# Reshaping a Minibinder Against CsgC, One Swap at a Time

A phenylalanine in a loop rich in glycine and serine marks one end of a mostly beta-strand site on the curli assembly protein CsgC from Alcaligenaceae. This protein was the target for a 92-residue minibinder.

Target sequence: MNANVNLQVWLETVPDTHPSVVVPYVRSETDGVIQYQLKVSKRGFSGVSNLGQSGDVRVQAGQPAALSRFSLNIGKNDECTIELVLFNSQHPADTYHFDCPR

Starting binder: RKIKSLRIFLGNLEGENVSMDFEIEDLKGGRVRVTVIFTTPNDRIEAVKDFDPDDPLKVLRVERNGYEVKLFQEELDDGDYDPVVRITKKRQ

All structures and outcomes here were computed rather than measured, so real molecules may behave differently.

In the starting model, the binder's first strand paired with the target backbone at Arg69 and Ser71, and its second strand did so at Val48, Asn50 and Gly52. The binder loop between them lay against target Phe45. Each mutant made one swap in the reference, the best design up to that point, and was compared with it.

## Mutant 1: F22Y

Binder Phe22, in the second strand, formed backbone hydrogen bonds with target Asn50 and Gly52 and rested against Leu51. Introduced into the binder, F22Y gave a lower predicted affinity.

The mutant could not be placed reliably on the target, so its contacts are unknown. Tyrosine adds only a hydroxyl, which may have been costly to bury near a leucine without a hydrogen-bonding partner.

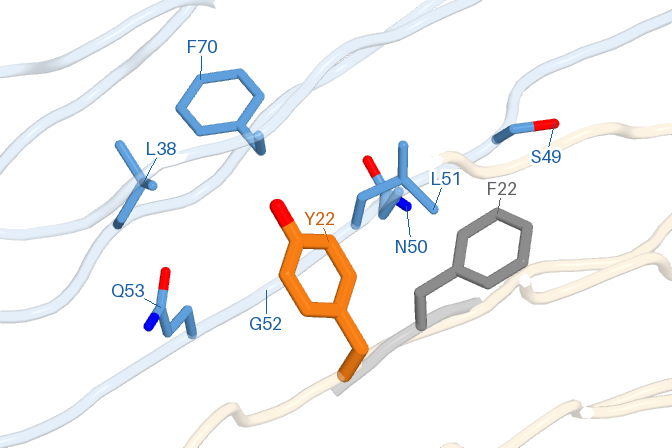
F22Y is shown with the old side chain in gray, the new one in orange, and target residues including Asn50, Leu51, Gly52 and Phe70 in blue. These views use one predicted model apiece and draw its polar contacts as dashes; the text follows the consensus of the predictions, so the two can differ.

## Mutant 2: E14N

Binder Glu14 leaned on target Phe45 from the loop between the two strands. The change was E14N, to a shorter, neutral side chain, and the modelled hold on the target became looser.

No dependable bound structure emerged. Asparagine may have lacked the reach to lie against the aromatic ring, or the negative charge may have mattered.

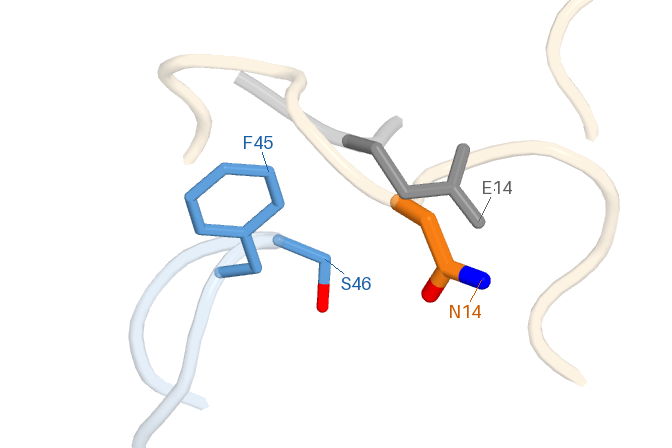
E14N is shown beside target Phe45 and Ser46.

## Mutant 3: E14R

The same glutamate next to target Phe45 was swapped for a long, positively charged arginine. According to the structural model, E14R decreased binding, and the starting design remained the reference.

The binder's placement was again uncertain. Since both a shorter and a longer replacement fell behind, the loss of glutamate's charge or particular shape is a plausible common cause.

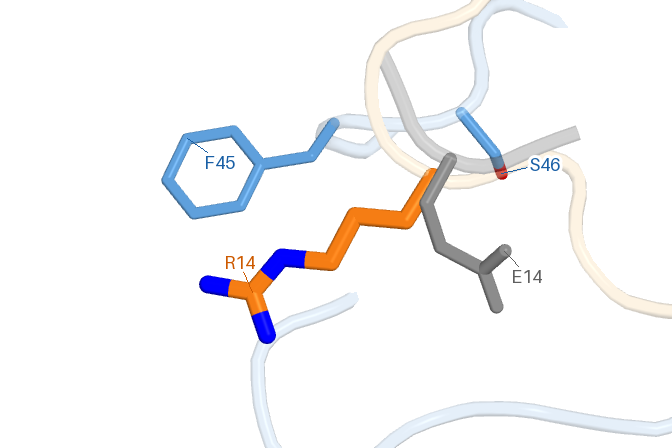
E14R is shown beside target Phe45 and Ser46.

## Mutant 4: S19W

Binder Ser19, in the second strand, only grazed target Val48. With S19W introduced, the computed affinity was compromised.

The model found no convincing arrangement for the complex. A light contact does not guarantee spare room, and tryptophan's double ring may have been too bulky beside the paired strands.

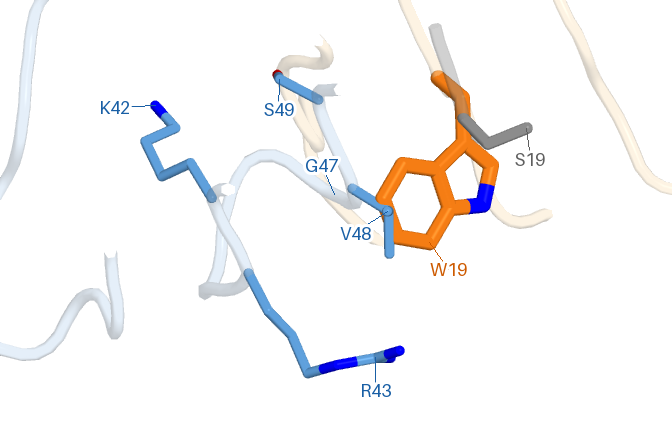
S19W is laid onto the earlier design's pose, near target Lys42, Arg43, Val48 and Ser49.

## Mutant 5: D21S

Binder Asp21, also in the second strand, was hydrogen-bonded to target Asn50. The swap was D21S, and its predicted effect was a looser grip.

There was no trustworthy structure to inspect. Serine can form hydrogen bonds too, but being shorter and uncharged, it may have been a poorer partner for the target's amide.

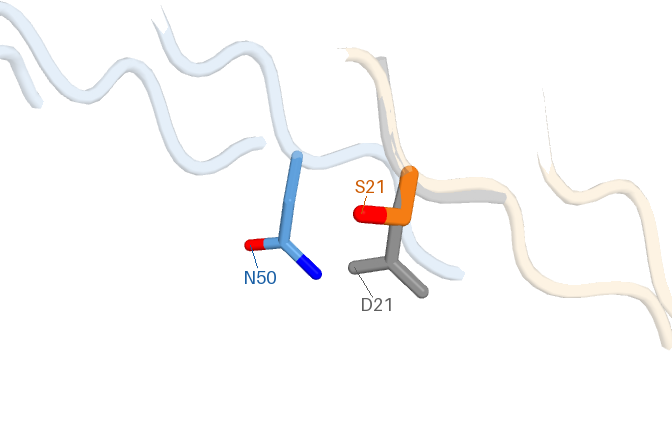
D21S is shown with target Asn50.

## Mutant 6: D26N

Toward the end of the second strand, binder Asp26 brushed target Tyr36 and Gln53. In the model, D26N greatly increased binding, and this mutant became the reference.

Asn26 kept only a faint contact with target Gln53, so the contacts do not explain the gain. Asparagine retains aspartate's size without its charge, which perhaps lowered the cost of shedding water at the rim of the interface.

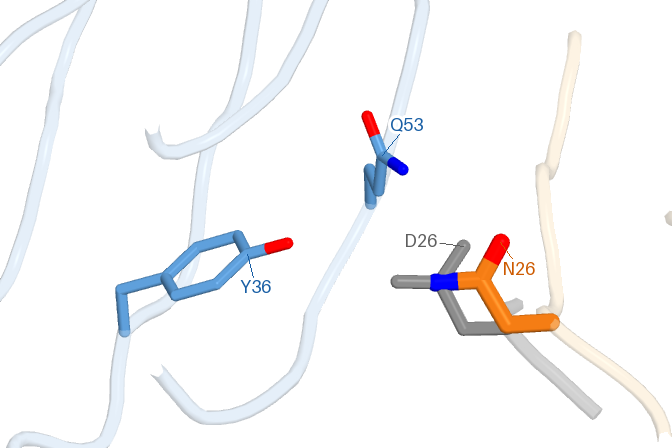
D26N is shown near target Tyr36 and Gln53.

## Mutant 7: M20E

Binder Met20, in the second strand, paired through its backbone with target Val48 and Asn50. Introduced alongside Asn26, M20E improved the predicted affinity and was carried forward.

Glu20 preserved that pairing, lay against target Ser49 and formed a hydrogen bond with it. Nearby, binder Asn17 and Val18 gained backbone bonds to target Ser46, and binder Ser19 settled against target Val48. In exchange, binder Gly15 lost its backbone bond to target Phe45, while binder Ser5 and Leu13 drew away from target Val21 and Ser46, respectively. A carboxylate is a good acceptor for a serine hydroxyl, and this anchor probably helped the strands pair further toward the loop.

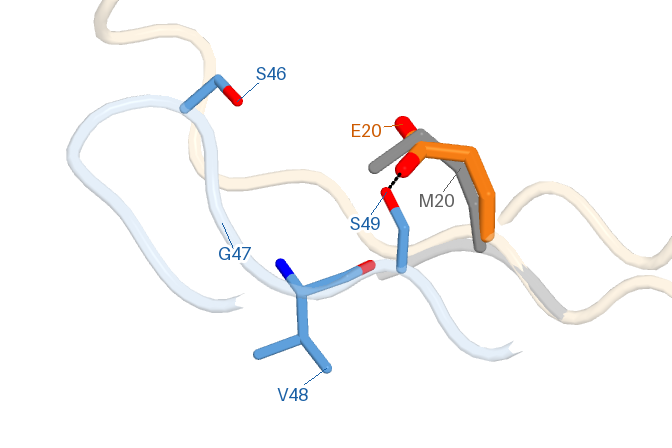
M20E is shown along target Ser46, Gly47, Val48 and Ser49.

## Mutant 8: I8W

Binder Ile8, in the first strand, nestled against target Leu51 and Leu72 and bonded to the backbone of Ser71. The change was I8W, and the expected hold on the target was far looser.

Trp8 touched target Leu51, Phe70, Ser71 and Leu72 and formed a hydrogen bond with Ser49, but the backbone bond to Ser71 was gone. The large ring probably wedged the strands apart locally, at a cost that its new contacts could not repay.

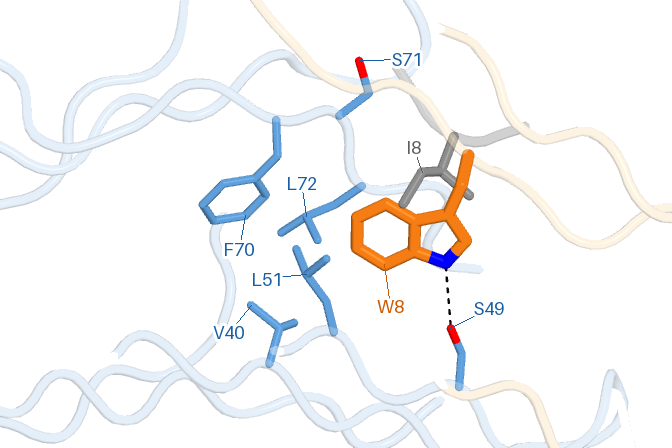
I8W is shown among target Ser49, Leu51, Phe70, Ser71 and Leu72.

## Mutant 9: E20L

In the reference, binder Glu20 contacted and hydrogen-bonded to target Ser49, between its backbone partners Val48 and Asn50. According to the model, E20L sharply decreased binding, so the glutamate stayed.

Leu20 maintained the backbone pairing and still touched Ser49, but without the hydrogen bond. Binder Glu14, Asn17 and Ser19 also lost their respective links to target Phe45, Ser46 and Val48. With methionine and leucine both behind glutamate, this position appeared to need a polar partner for the serine.

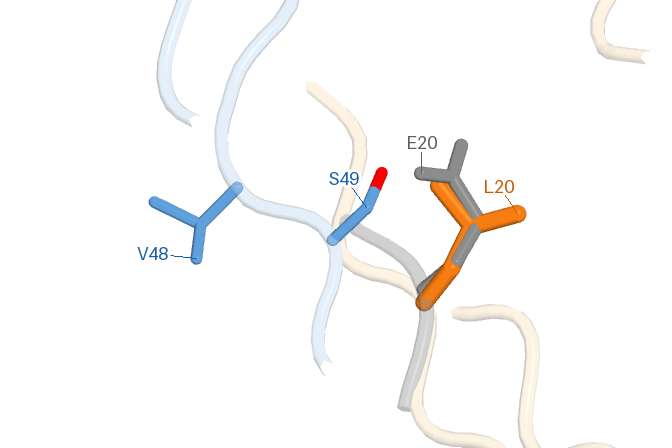
E20L is shown with target Val48 and Ser49.

## Mutant 10: E23A

Binder Glu23, in the second strand, lay against target Gly52. Trimming it with E23A gave a reduced affinity in the prediction.

Ala23 hardly reached Gly52. Glycine has no side chain to meet a neighbor halfway, so a longer binder residue was probably needed to cover it.

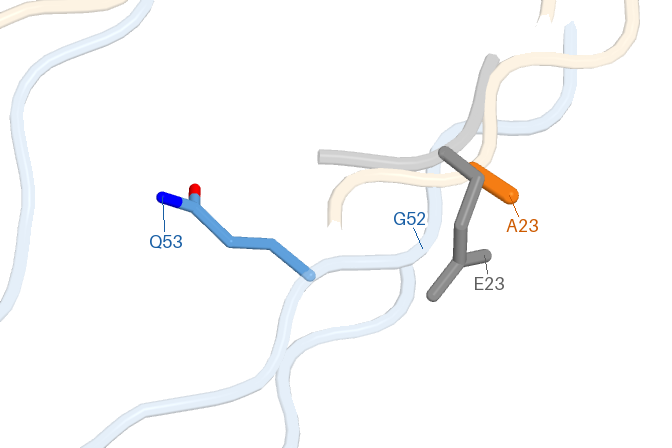
E23A is shown near target Gly52 and Gln53.

## Mutant 11: E16F

Binder Glu16, in the loop, made only a glancing contact with target Ser46. The swap was E16F, from acidic to aromatic, and the computed grip loosened.

Phe16 merely skimmed target Phe45 and Ser46. Binder Phe9 picked up a contact with target Pro19, but binder Glu14 came away from target Phe45, as did binder Ser19 from target Val48. The new ring seems to have disturbed the loop without finding a firm seat.

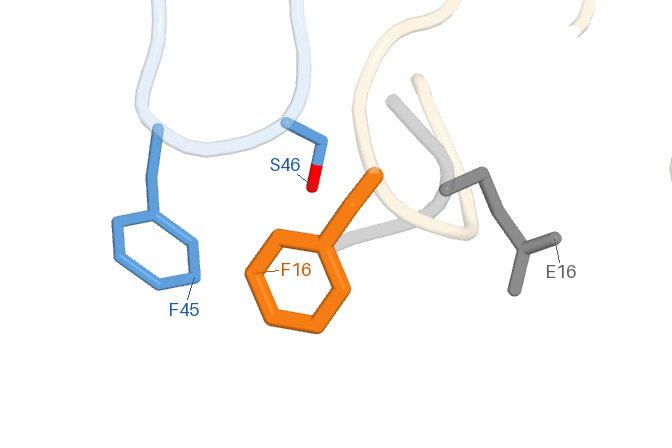
E16F is shown near target Phe45 and Ser46, with the old binder laid onto the new pose.

## Mutant 12: V18A

Early in the second strand, binder Val18 formed backbone bonds with target Ser46 and Val48. The structural model indicated that V18A decreased binding.

Ala18 held on to Val48 alone. Backbone bonds from binder Asn17 to target Ser46 and from binder Leu6 to target Ser71 also disappeared, along with binder Glu14's contact with target Phe45. Valine's branched side chain favors an extended backbone, so alanine likely made a less stable strand.

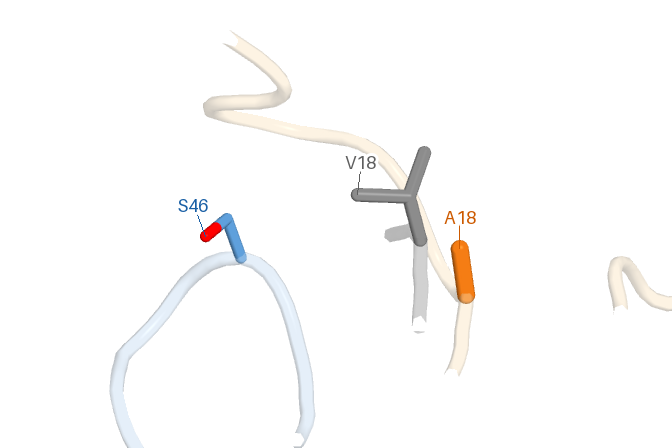
V18A is shown with target Ser46.

## Mutant 13: P83V

Binder Pro83 sat in the seventh strand and had no lasting contact with the target. Introduced into the binder, P83V gave a greatly improved predicted affinity, and it joined D26N and M20E in the reference.

Val83 did not engage the target either. Elsewhere, binder Ser5 gained a hydrogen bond to target Arg69, and binder Glu20 lost its close packing against target Ser49 while keeping the hydrogen bond. Those shifts hardly account for so large a gain. Proline lacks the amide hydrogen used in sheet pairing, so valine may have steadied the binder's own fold.

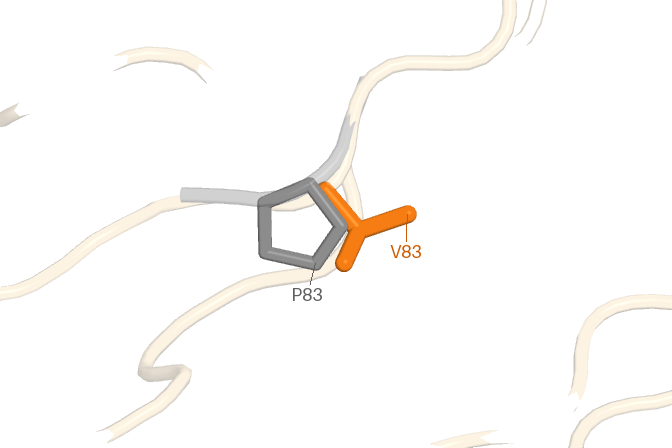
P83V is shown with no target residue close enough to be drawn.

## Mutant 14: Y81V

Binder Tyr81, in the same strand, also lacked a persistent target contact. The change was Y81V, and the modelled hold was neither clearly tighter nor looser, so the reference kept its tyrosine.

Val81 stayed off the interface, and a hydrogen bond appeared between binder Asn26 and target Tyr36 without evident benefit. Tyrosine and valine both suit strands, which may be why either served.

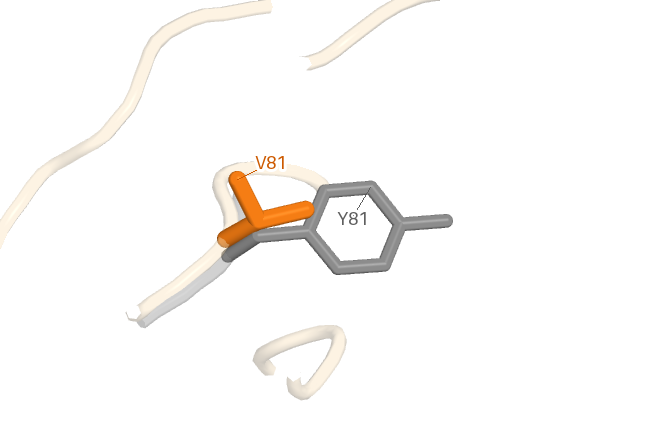
Y81V is shown without any target residue in drawing range.

## Mutant 15: R61K

Binder Arg61, in the fifth strand, lay outside the interface. According to the model, R61K left binding essentially unaffected, and the swap was not kept.

Lys61 likewise found no target partner. Exchanging one long, positive side chain for another presumably disturbed little.

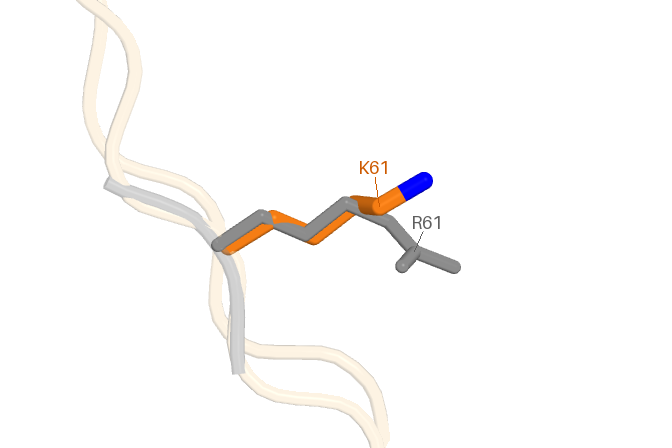
R61K is shown with no target residue near enough to appear.

## Mutant 16: K90R

Binder Lys90, in a loop near the end of the chain, had no regular contact with the target. With K90R introduced, the predicted affinity was roughly conserved, and the reference was unchanged.

Arg90 also stayed clear of the interface, where preserving the charge probably left little to distinguish the two designs.

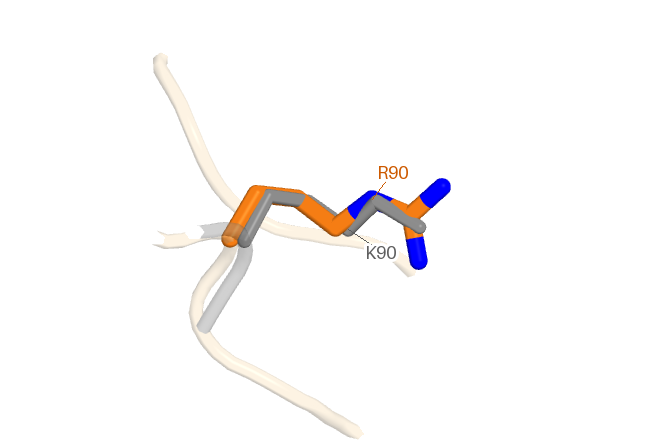
K90R is shown, too far from the target for any of its residues to be drawn.

## Mutant 17: V18G

Binder Val18, still paired with the backbone of target Ser46 and Val48, had its side chain removed altogether. The swap was V18G, and the expected hold on the target was looser, so valine was retained.

Gly18 kept the bond to Val48, but both it and binder Asn17 let go of target Ser46, although binder Glu20 again nestled against target Ser49. Alanine had broken the same Ser46 bonds, suggesting that valine kept this end of the strand from fraying.

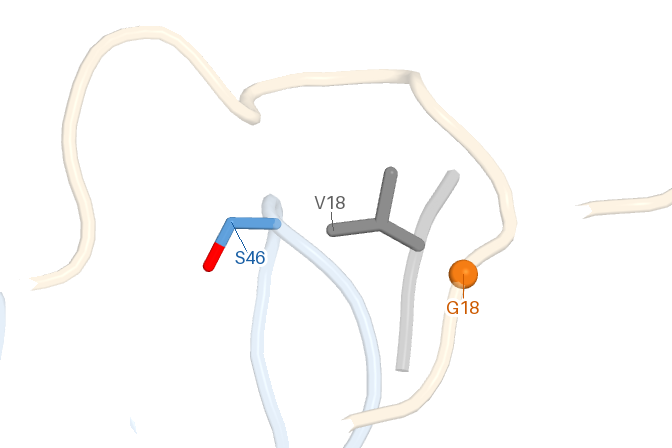
V18G is shown with target Ser46.

## The resulting design

The best design overall carried M20E, D26N and P83V. It had a confidently modelled interface and was predicted to bind far better than the starting binder.

Final sequence: RKIKSLRIFLGNLEGENVSEDFEIENLKGGRVRVTVIFTTPNDRIEAVKDFDPDDPLKVLRVERNGYEVKLFQEELDDGDYDVVVRITKKRQ

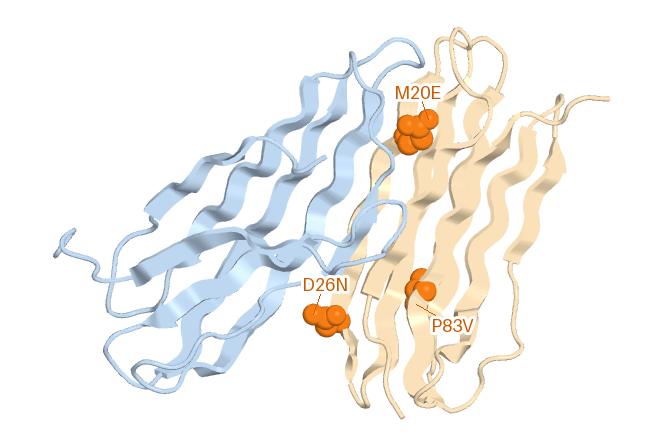
The whole final complex is shown with the target in pale blue, the binder in pale orange, and the side chains that differ from the start as orange spheres.

## What CsgC wants from a binder

The predictions favored two binder strands paired with the target backbone. Binder Leu6, Ile8 and Leu10 ran along target Arg69 to Asn73, while binder Asn17, Val18, Glu20, Phe22 and Ile24 followed target Ser46 to Gly52. Over target Leu51 and Leu72, the best models retained the hydrophobic side chains of binder Ile8, Leu10, Phe22 and Ile24.

Around that patch, acidic binder residues were preferred: Glu20 for target Ser49, Asp21 for Asn50, Glu14 beside Phe45 and Glu23 over Gly52. The models also favored a neutral amide at binder position 26 and strand-forming valines at 18 and 83, even though Val83 lay away from the target.

The predictions argued against tryptophan at binder positions 8 and 19, tyrosine at 22, phenylalanine at 16, nonpolar residues at 20, very small ones at 18 and 23, and proline at 83. Overall, they favored side chains that suited their target neighbors while leaving the backbone pairing intact.